Scientist: A loop tryptophan stands out in this site on our target, ribosomal protein L22 like 1.

The target sequence is: SLIARQAFKMAPKKDKKPKKSTWKFNLDLTHPVEDGIFDSGNFEQFLREKVKVNGKTGNLGNVVHIERFKNKIIVVSEKQFSKRYLKYLTKKYLKKNNLRDWLRVVASDKETYELRYFQISQDEDESESED

The starting nanobody is: ELQLVESGGGLVQAGGSLTVSCAASGRTSSIAIMAWSRQAPGKERELVAGIIGDTKPNAADTVKGRFTISRDNAKNTLYLQMNSLKPEDTAMYYCAALFKATSGGPIQQAYWGQGTQVTVSG

Predicted complex (target, then binder):
């Protein structure tokens, strides 16, 4: 039962040796949300609808978990999920919502993208190579 | 609705200075960001400088140190002071504004003015 797995901390409670790979990525939306120009809830819903599992959108099930905590989006996947795919979806959202001229998706560390206002002094292509 | 009207463009010699202005009217209380963008013939529009609220100016590296953005909130007017102008600064300069996000509705509405031409000769 799912109830028996109440631990929110991701403790290892599996019946067998863990052999699954887990992919976890973060999207830091802090600045544009605090400045009032970005709706993190709307973005969270967009991701839930657009992330493909087994070639199908709207098929997250127990495979991909998307959470919003404060001003960050956390994506945890039990199947292969690339950081670049998250960047692609984020750029798609920015374009759809007329934010692409204003915000850039920048790698802030190995597992995290950040939304920054237009890149005045930083090379975005170099950030993408850090996958 | 929001209206943005630019003014102050013109012809100036290289090394000269010029101030362009953008008067905002209508739904100005909904504005989160105001910015200047420019477009030279045959090139894509590029953001030049922006200000978030009335406190966080930012400028592109190509104009940093030469251009200063400021906003007069009482008059709902955005300014771009351009110093040490170069021929490559020749472009149509557009005022832009981005509305605050609203929960449950359209996320962003970007507004653009008609533009004001800046031509740097010499």
């Amino acid at each position: 039962s799912l109830i028996a797995r109440q631990a929110f901390k991701m403790a290892p409670k599996k019946d067998k040796k863990p052999k699954k790979s887990t992919w976890k990525f973060n999207l830091d939306l802090t600045h544009p949300v605090e400045d009032g120009i970005f709706d993190s809830g709307n973005f969270e819903q967009f991701l839930r609808e657009k992330v493909k599992v087994n070639g199908k959108t709207g098929n997250l099930g127990n495979v991909v978990h998307i959470e919003r905590f404060k001003n960050k989006i956390i994506v945890v996947s039990e199947k292969q999920f690339s950081k670049r795919y998250l960047k692609y979806l984020t750029k798609k959202y920015l374009k759809k919502n007329n934010l692409r001229d204003w915000l850039r998706v920048v790698a802030s560390d190995k597992e995290t993208y950040e939304l920054r206002y237009f890149q005045i002094s930083q090379d975005e292509d170099e950030s993408e190579s850090e996958d | 609705e929001l209206q943005l009207v630019e003014s102050g463009g013109g012809l100036v010699q290289a090394g000269g200075s010029l101030t362009v202005s953008c008067a905002a009217s209508g739904r100005t209380s909904s504005i989160a960001i105001m910015a200047w963008s420019r477009q030279a013939p045959g090139k894509e529009r590029e953001l030049v400088a922006g200000i978030i609220g009335d406190t966080k100016p930012n400028a592109a590296d190509t104009v940093k140190g030469r251009f200063t953005i400021s906003r007069d909130n009482a008059k709902n007017t955005l300014y771009l002071q351009m110093n040490s102008l170069k021929p490559e600064d020749t472009a149509m300069y557009y005022c832009a504004a981005l509305f605050k996000a609203t929960s449950g509705g359209p996320i962003q509405q970007a507004y653009w003015g008609q533009g004001t031409q800046v031509t740097v000769s010499g």

Colleague: The nanobody's CDR1 and CDR3 loops meet that residue, target Trp102. Numbering is sequential along each chain, with no antibody scheme. Every structure and binding outcome here is a computational judgment, not a measurement.

Scientist: Binder Ile52 rests on target Asp35 and Tyr117, Ala97 grazes target Trp102, and Gln108 contacts target Leu99 and hydrogen-bonds to Ile37's backbone. Would I regret ordering isoleucine 52 to asparagine, alanine 97 to valine and glutamine 108 to leucine?

Colleague: Probably; predicted binding gets far worse. No reliable pose emerges. Leucine cannot make glutamine's side-chain hydrogen bond, but any of these substitutions could be responsible.

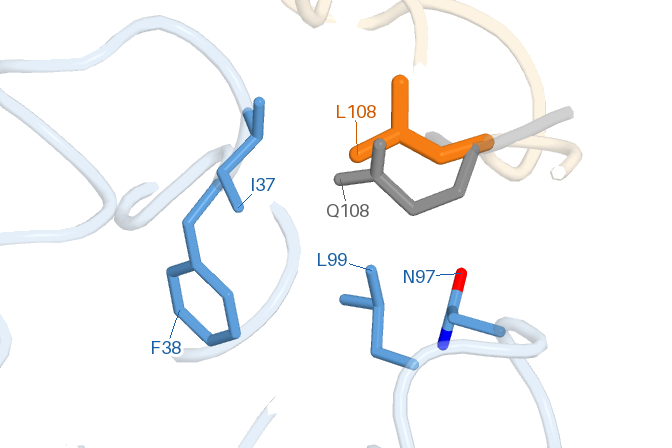
Glutamine 108 to leucine near target Ile37 and Leu99, with the old side chain gray, the new orange and target residues blue. The close-ups each come from a single predicted structure, whose polar contacts are dashed; the text follows the consensus of the predictions, so the two can differ.

Scientist: Binder Thr102 brushes target Asp39. Your verdict on threonine 102 to arginine: tighter, looser or the same?

Colleague: About the same, by prediction, so the start stays. Arginine also only brushes Asp39, apparently forming no salt bridge despite their opposite charges.

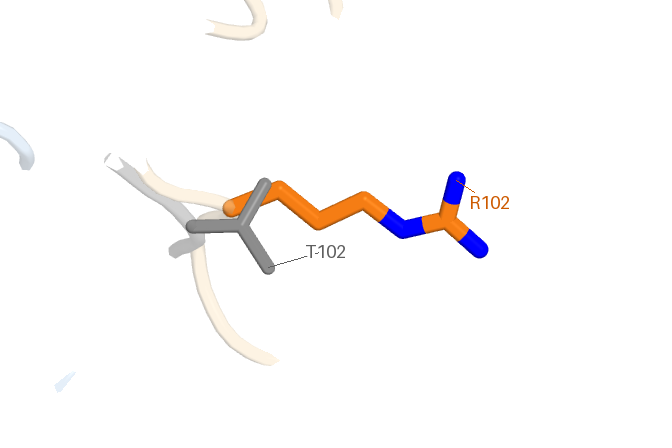
Threonine 102 to arginine, with no target residue close enough to draw.

Scientist: Binder Lys56 lacks a steady contact, while Ser103 and Ile107 graze target Asp39 and Asn97, respectively. Do lysine 56 to isoleucine, serine 103 to arginine and isoleucine 107 to leucine make a stronger binder?

Colleague: No, it's predicted to be weaker. The pose is uncertain, and those sparse contacts don't explain why.

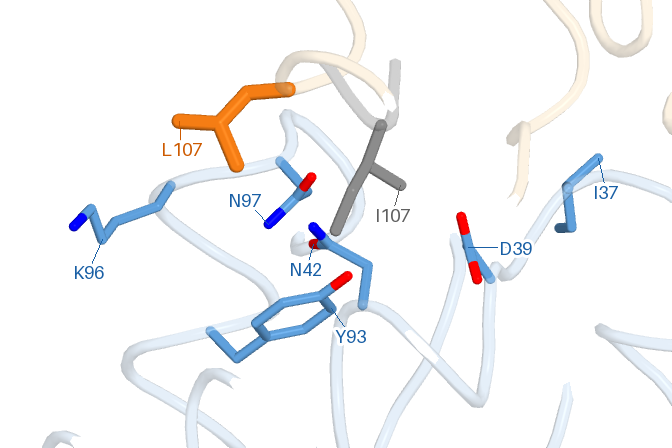
Isoleucine 107 to leucine near target Asp39, Asn42 and Asn97.

Scientist: Would I regret alanine 35 to valine, isoleucine 52 to leucine and lysine 56 to leucine? Binder Ala35 lies against target Trp102, and Ile52 against target Asp35 and Tyr117.

Colleague: Probably; modelled binding is far worse, with no dependable pose. Valine may crowd the tryptophan, or leucine may fit poorly at 52; this mutant can't separate them.

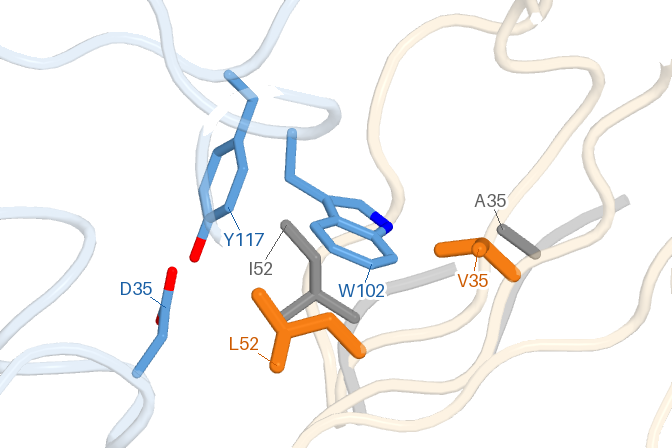
Isoleucine 52 to leucine and alanine 35 to valine near target Asp35, Trp102 and Tyr117.

Scientist: Neither binder Ala59 nor Gly105 holds a steady contact. Tighter, looser or the same for alanine 59 to aspartate with glycine 105 to leucine?

Colleague: Much the same, as computed. Neither new side chain engages the target, which probably explains the tolerance. The start remains the best design so far.

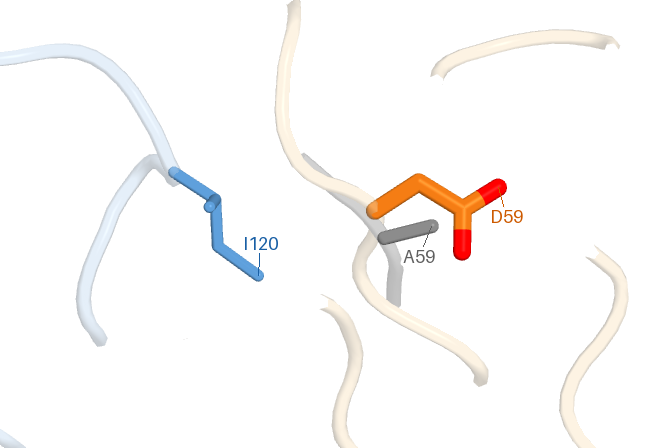
Alanine 59 to aspartate near target Ile120.

Scientist: Binder Ala101 shares a backbone hydrogen bond with target Gly36 and touches Ile37, Phe38 and Asp39. Is binding stronger with alanine 101 to tyrosine, plus isoleucine 52 to lysine and glutamine 108 to tryptophan, at the contacts with target Tyr117 and Leu99?

Colleague: No, the prediction is weaker, without a trustworthy pose. Two large rings might crowd target Ile37, though the lysine could also matter.

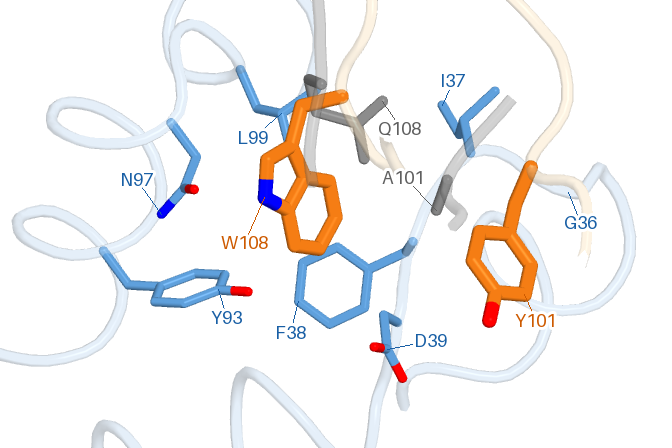
Glutamine 108 to tryptophan and alanine 101 to tyrosine near target Ile37, Phe38 and Leu99.

Scientist: Would I regret alanine 101 to isoleucine alone, against that same Gly36 to Asp39 target loop?

Colleague: No, predicted binding improves, making this the best design so far. Isoleucine keeps the backbone bond and the same neighbors, and its larger hydrophobic side chain probably covers them more fully.

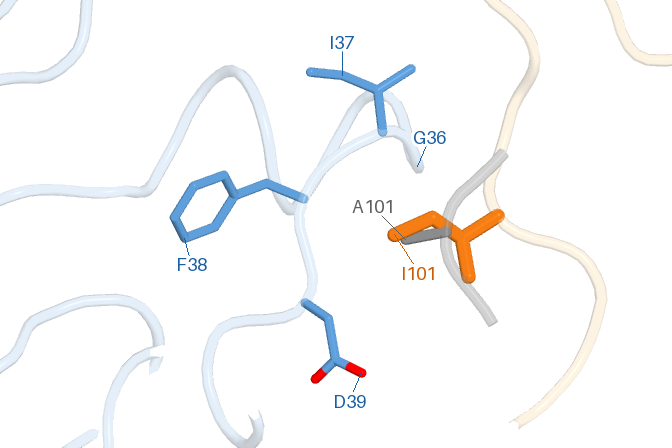
Alanine 101 to isoleucine beside target Gly36 through Asp39.

Scientist: Binder Ile101 now occupies that loop, while Gln109 has no stable partner. Your verdict on isoleucine 101 to leucine with glutamine 109 to serine?

Colleague: Tighter in the model, so both carry forward. Leucine preserves the loop contacts, serine has no steady ones, and binder Leu47 and Trp112 gain packing against target Trp102. That may help, but neither substitution earns sole credit.

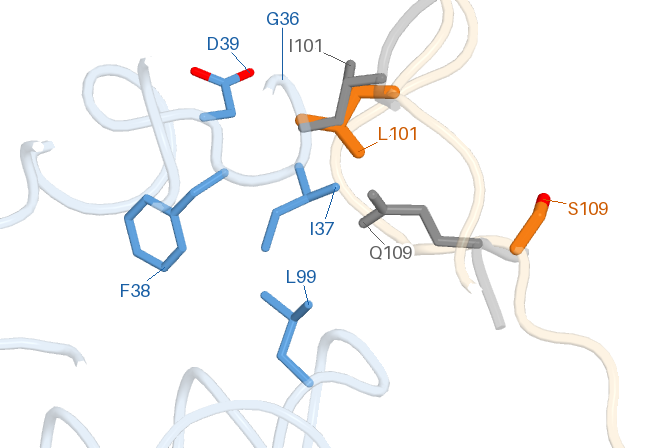
Isoleucine 101 to leucine and glutamine 109 to serine, with target Ile37, Phe38 and Leu99.

Scientist: Binder Ile52 touches target Tyr117, Asn58 meets target Phe118, and Phe99 skims target Ile37. Is a mutant with isoleucine 52 to leucine, asparagine 58 to proline and phenylalanine 99 to tyrosine stronger?

Colleague: No, it's predicted to be far weaker. Leucine contacts target Asp35 and Tyr117, and tyrosine still skims Ile37, but proline scarcely reaches Phe118. Binder Trp112 also leaves target Asp101 and Trp102, so lost aromatic packing may contribute.

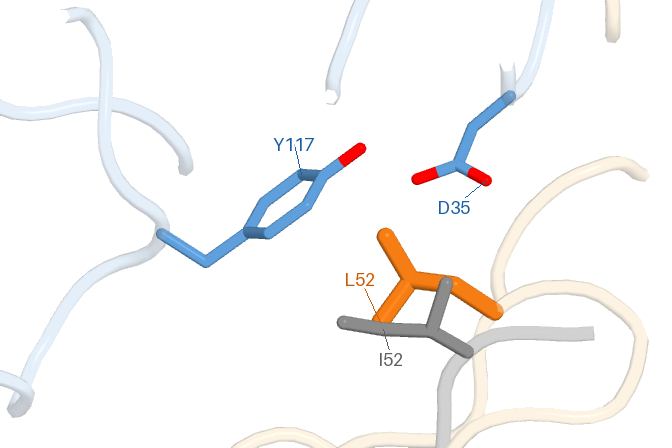
Isoleucine 52 to leucine beside target Asp35 and Tyr117.

Scientist: Tighter, looser or the same for asparagine 58 to leucine, leucine 101 to isoleucine and glutamine 108 to glycine? Binder Asn58 meets target Phe118, and Leu101 the Gly36 loop. Binder Gln108 touches target Ile37 and Leu99, with a backbone bond to Asn97.

Colleague: Tighter, by prediction, and all three carry forward. Binder Leu58 spans target Tyr117 and Phe118, plausibly suiting those rings better than polar asparagine, while Ile101 keeps the loop contacts. Glycine makes little contact but may let binder Ile107 settle, as it now does, against target Asp39, Asn42 and Asn97. Their separate contributions are unresolved.

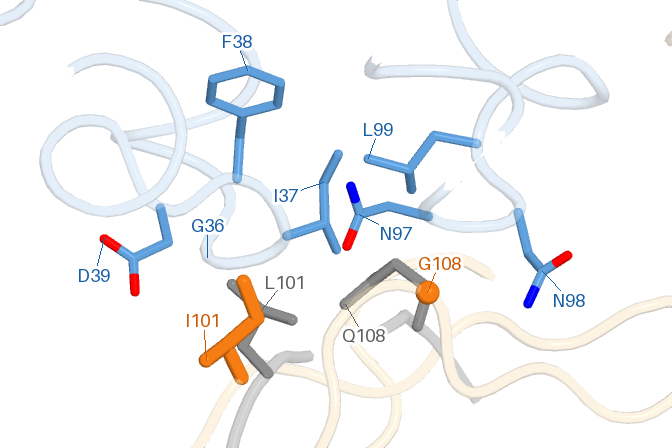
Leucine 101 to isoleucine and glutamine 108 to glycine near target Ile37, Asn97 and Leu99.

Scientist: Binder Leu98 bridges target Ile37 and Trp102, and Phe99 grazes target Gly36 and Ile37. Does leucine 98 to tryptophan with phenylalanine 99 to histidine bind more strongly?

Colleague: No, far more weakly in the model. The new tryptophan keeps only Trp102, and histidine has no lasting contact. The pose shifts, pulling binder Leu47 off target Phe118 and binder Leu58 off target Tyr117. The ring at 98 may be too bulky.

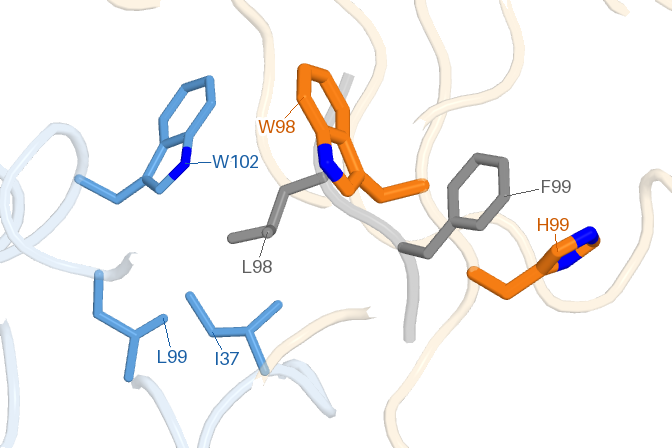
Leucine 98 to tryptophan and phenylalanine 99 to histidine near target Ile37, Leu99 and Trp102.

Scientist: Binder Ala32 lightly touches target Asp35 and Ile37, and Ile101 covers target Ile37 through Asp39. Would I regret alanine 32 to valine with isoleucine 101 to histidine?

Colleague: Probably; expected binding falls sharply. Valine packs more closely and histidine hydrogen-bonds to Asp39, but binder positions 101 and 58 lose target Phe38 and Phe118, respectively. The polar gain seemingly cannot repay the lost hydrophobic packing.

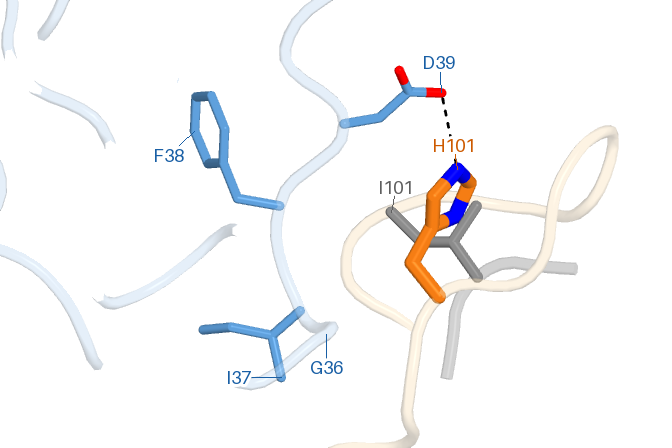
Isoleucine 101 to histidine beside target Gly36 through Asp39.

Scientist: Binder Ala59 just reaches target Phe118. Your verdict on alanine 59 to tyrosine, with isoleucine 101 to alanine at the target's Gly36 loop?

Colleague: Far looser, as computed. Tyrosine only brushes target Phe118 and Gln119, while alanine loses target Asp39. Shrinking 101 is a plausible cause, though this pair doesn't isolate it.

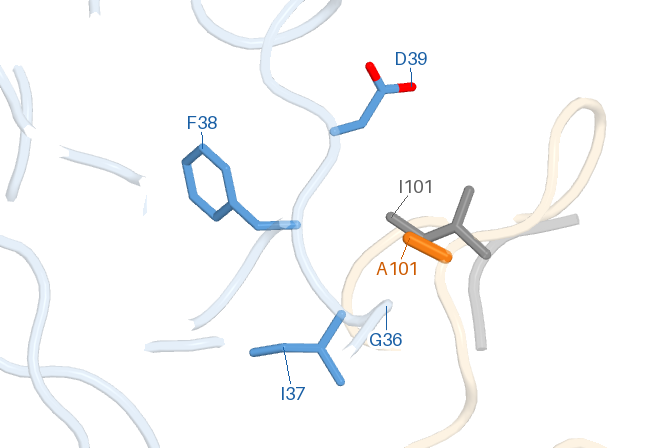
Isoleucine 101 to alanine near target Ile37, Phe38 and Asp39.

Scientist: Is isoleucine 101 to alanine by itself, at that same loop, a stronger binder?

Colleague: No, it's predicted to be far weaker. Alanine retains the backbone bond and loop neighbors, though binder Trp112 loses target Trp102. Touching the same residues with less hydrophobic surface is apparently insufficient.

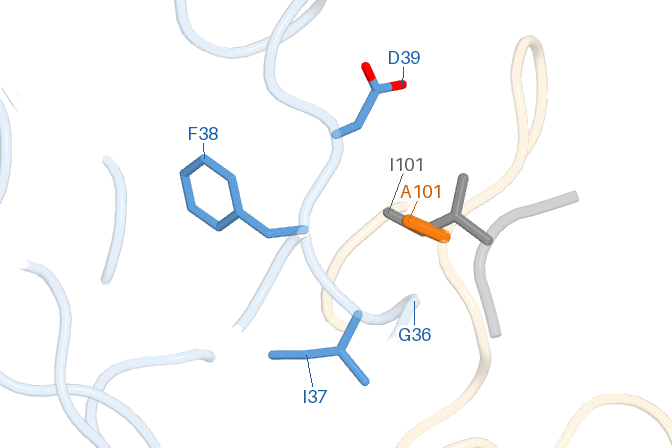
Isoleucine 101 to alanine beside target Gly36 through Asp39.

Scientist: Binder Leu98 contacts target Ile37 and Trp102, and Ile107 contacts target Asp39, Asn42, Asn97 and Leu99. Would I regret leucine 98 to tyrosine with isoleucine 107 to tyrosine?

Colleague: Probably; predicted binding gets far worse. Binder Tyr107 hydrogen-bonds to target Tyr93 and Asp39's backbone, but Tyr98 loses target Ile37. The pose shifts, shedding contacts with target Tyr117 and Phe118. That echoes tryptophan at 98 and suggests crowding, although neither ring appears alone.

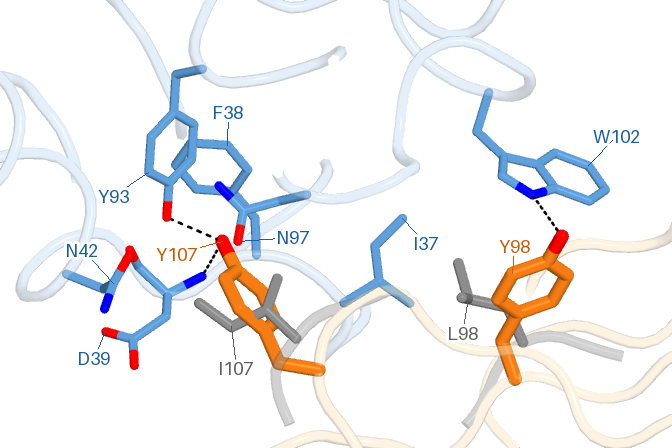
Isoleucine 107 to tyrosine and leucine 98 to tyrosine near target Asp39, Tyr93 and Trp102.

Scientist: Which design is best overall?

Colleague: The one carrying asparagine 58 to leucine, alanine 101 to isoleucine, glutamine 108 to glycine and glutamine 109 to serine. Its predicted binding is far better than the start's, with a confidently modelled interface.

Its sequence is: ELQLVESGGGLVQAGGSLTVSCAASGRTSSIAIMAWSRQAPGKERELVAGIIGDTKPLAADTVKGRFTISRDNAKNTLYLQMNSLKPEDTAMYYCAALFKITSGGPIGSAYWGQGTQVTVSG

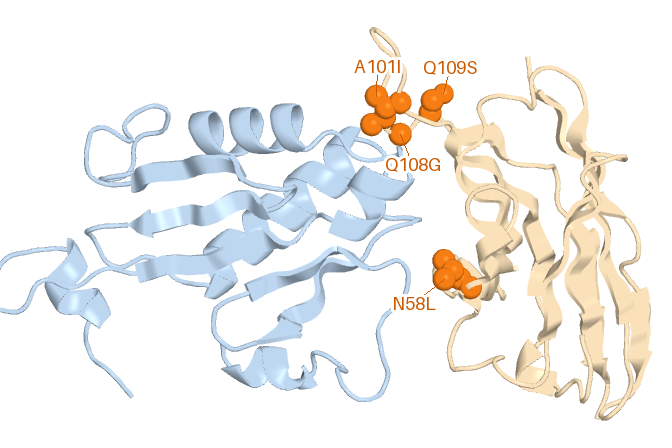
The final complex, with the target pale blue, the binder pale orange and side chains differing from the start as orange spheres.

Scientist: So what does this target want from a binder?

Colleague: Most clearly, the predictions favor isoleucine or leucine at binder position 101, covering target Ile37 through Asp39 while the backbone bonds to Gly36. Around target Trp102, the favored design has small binder residues Ala35 and Ala96, aliphatic Leu47 and Leu98, and aromatic Trp112. Binder Ile33, Ile52 and Leu58 cover the target's Tyr117 and Phe118 patch, and binder Arg45 forms a salt bridge with target Asp101. Binder Leu58, Gly108 and Ser109 are supported only in combinations.

The predictions argue against alanine at 101 and, less cleanly, against histidine there, large rings at 98 or replacing binder Ile52. They favor well-fitted hydrophobic packing over extra hydrogen bonds gained at its expense.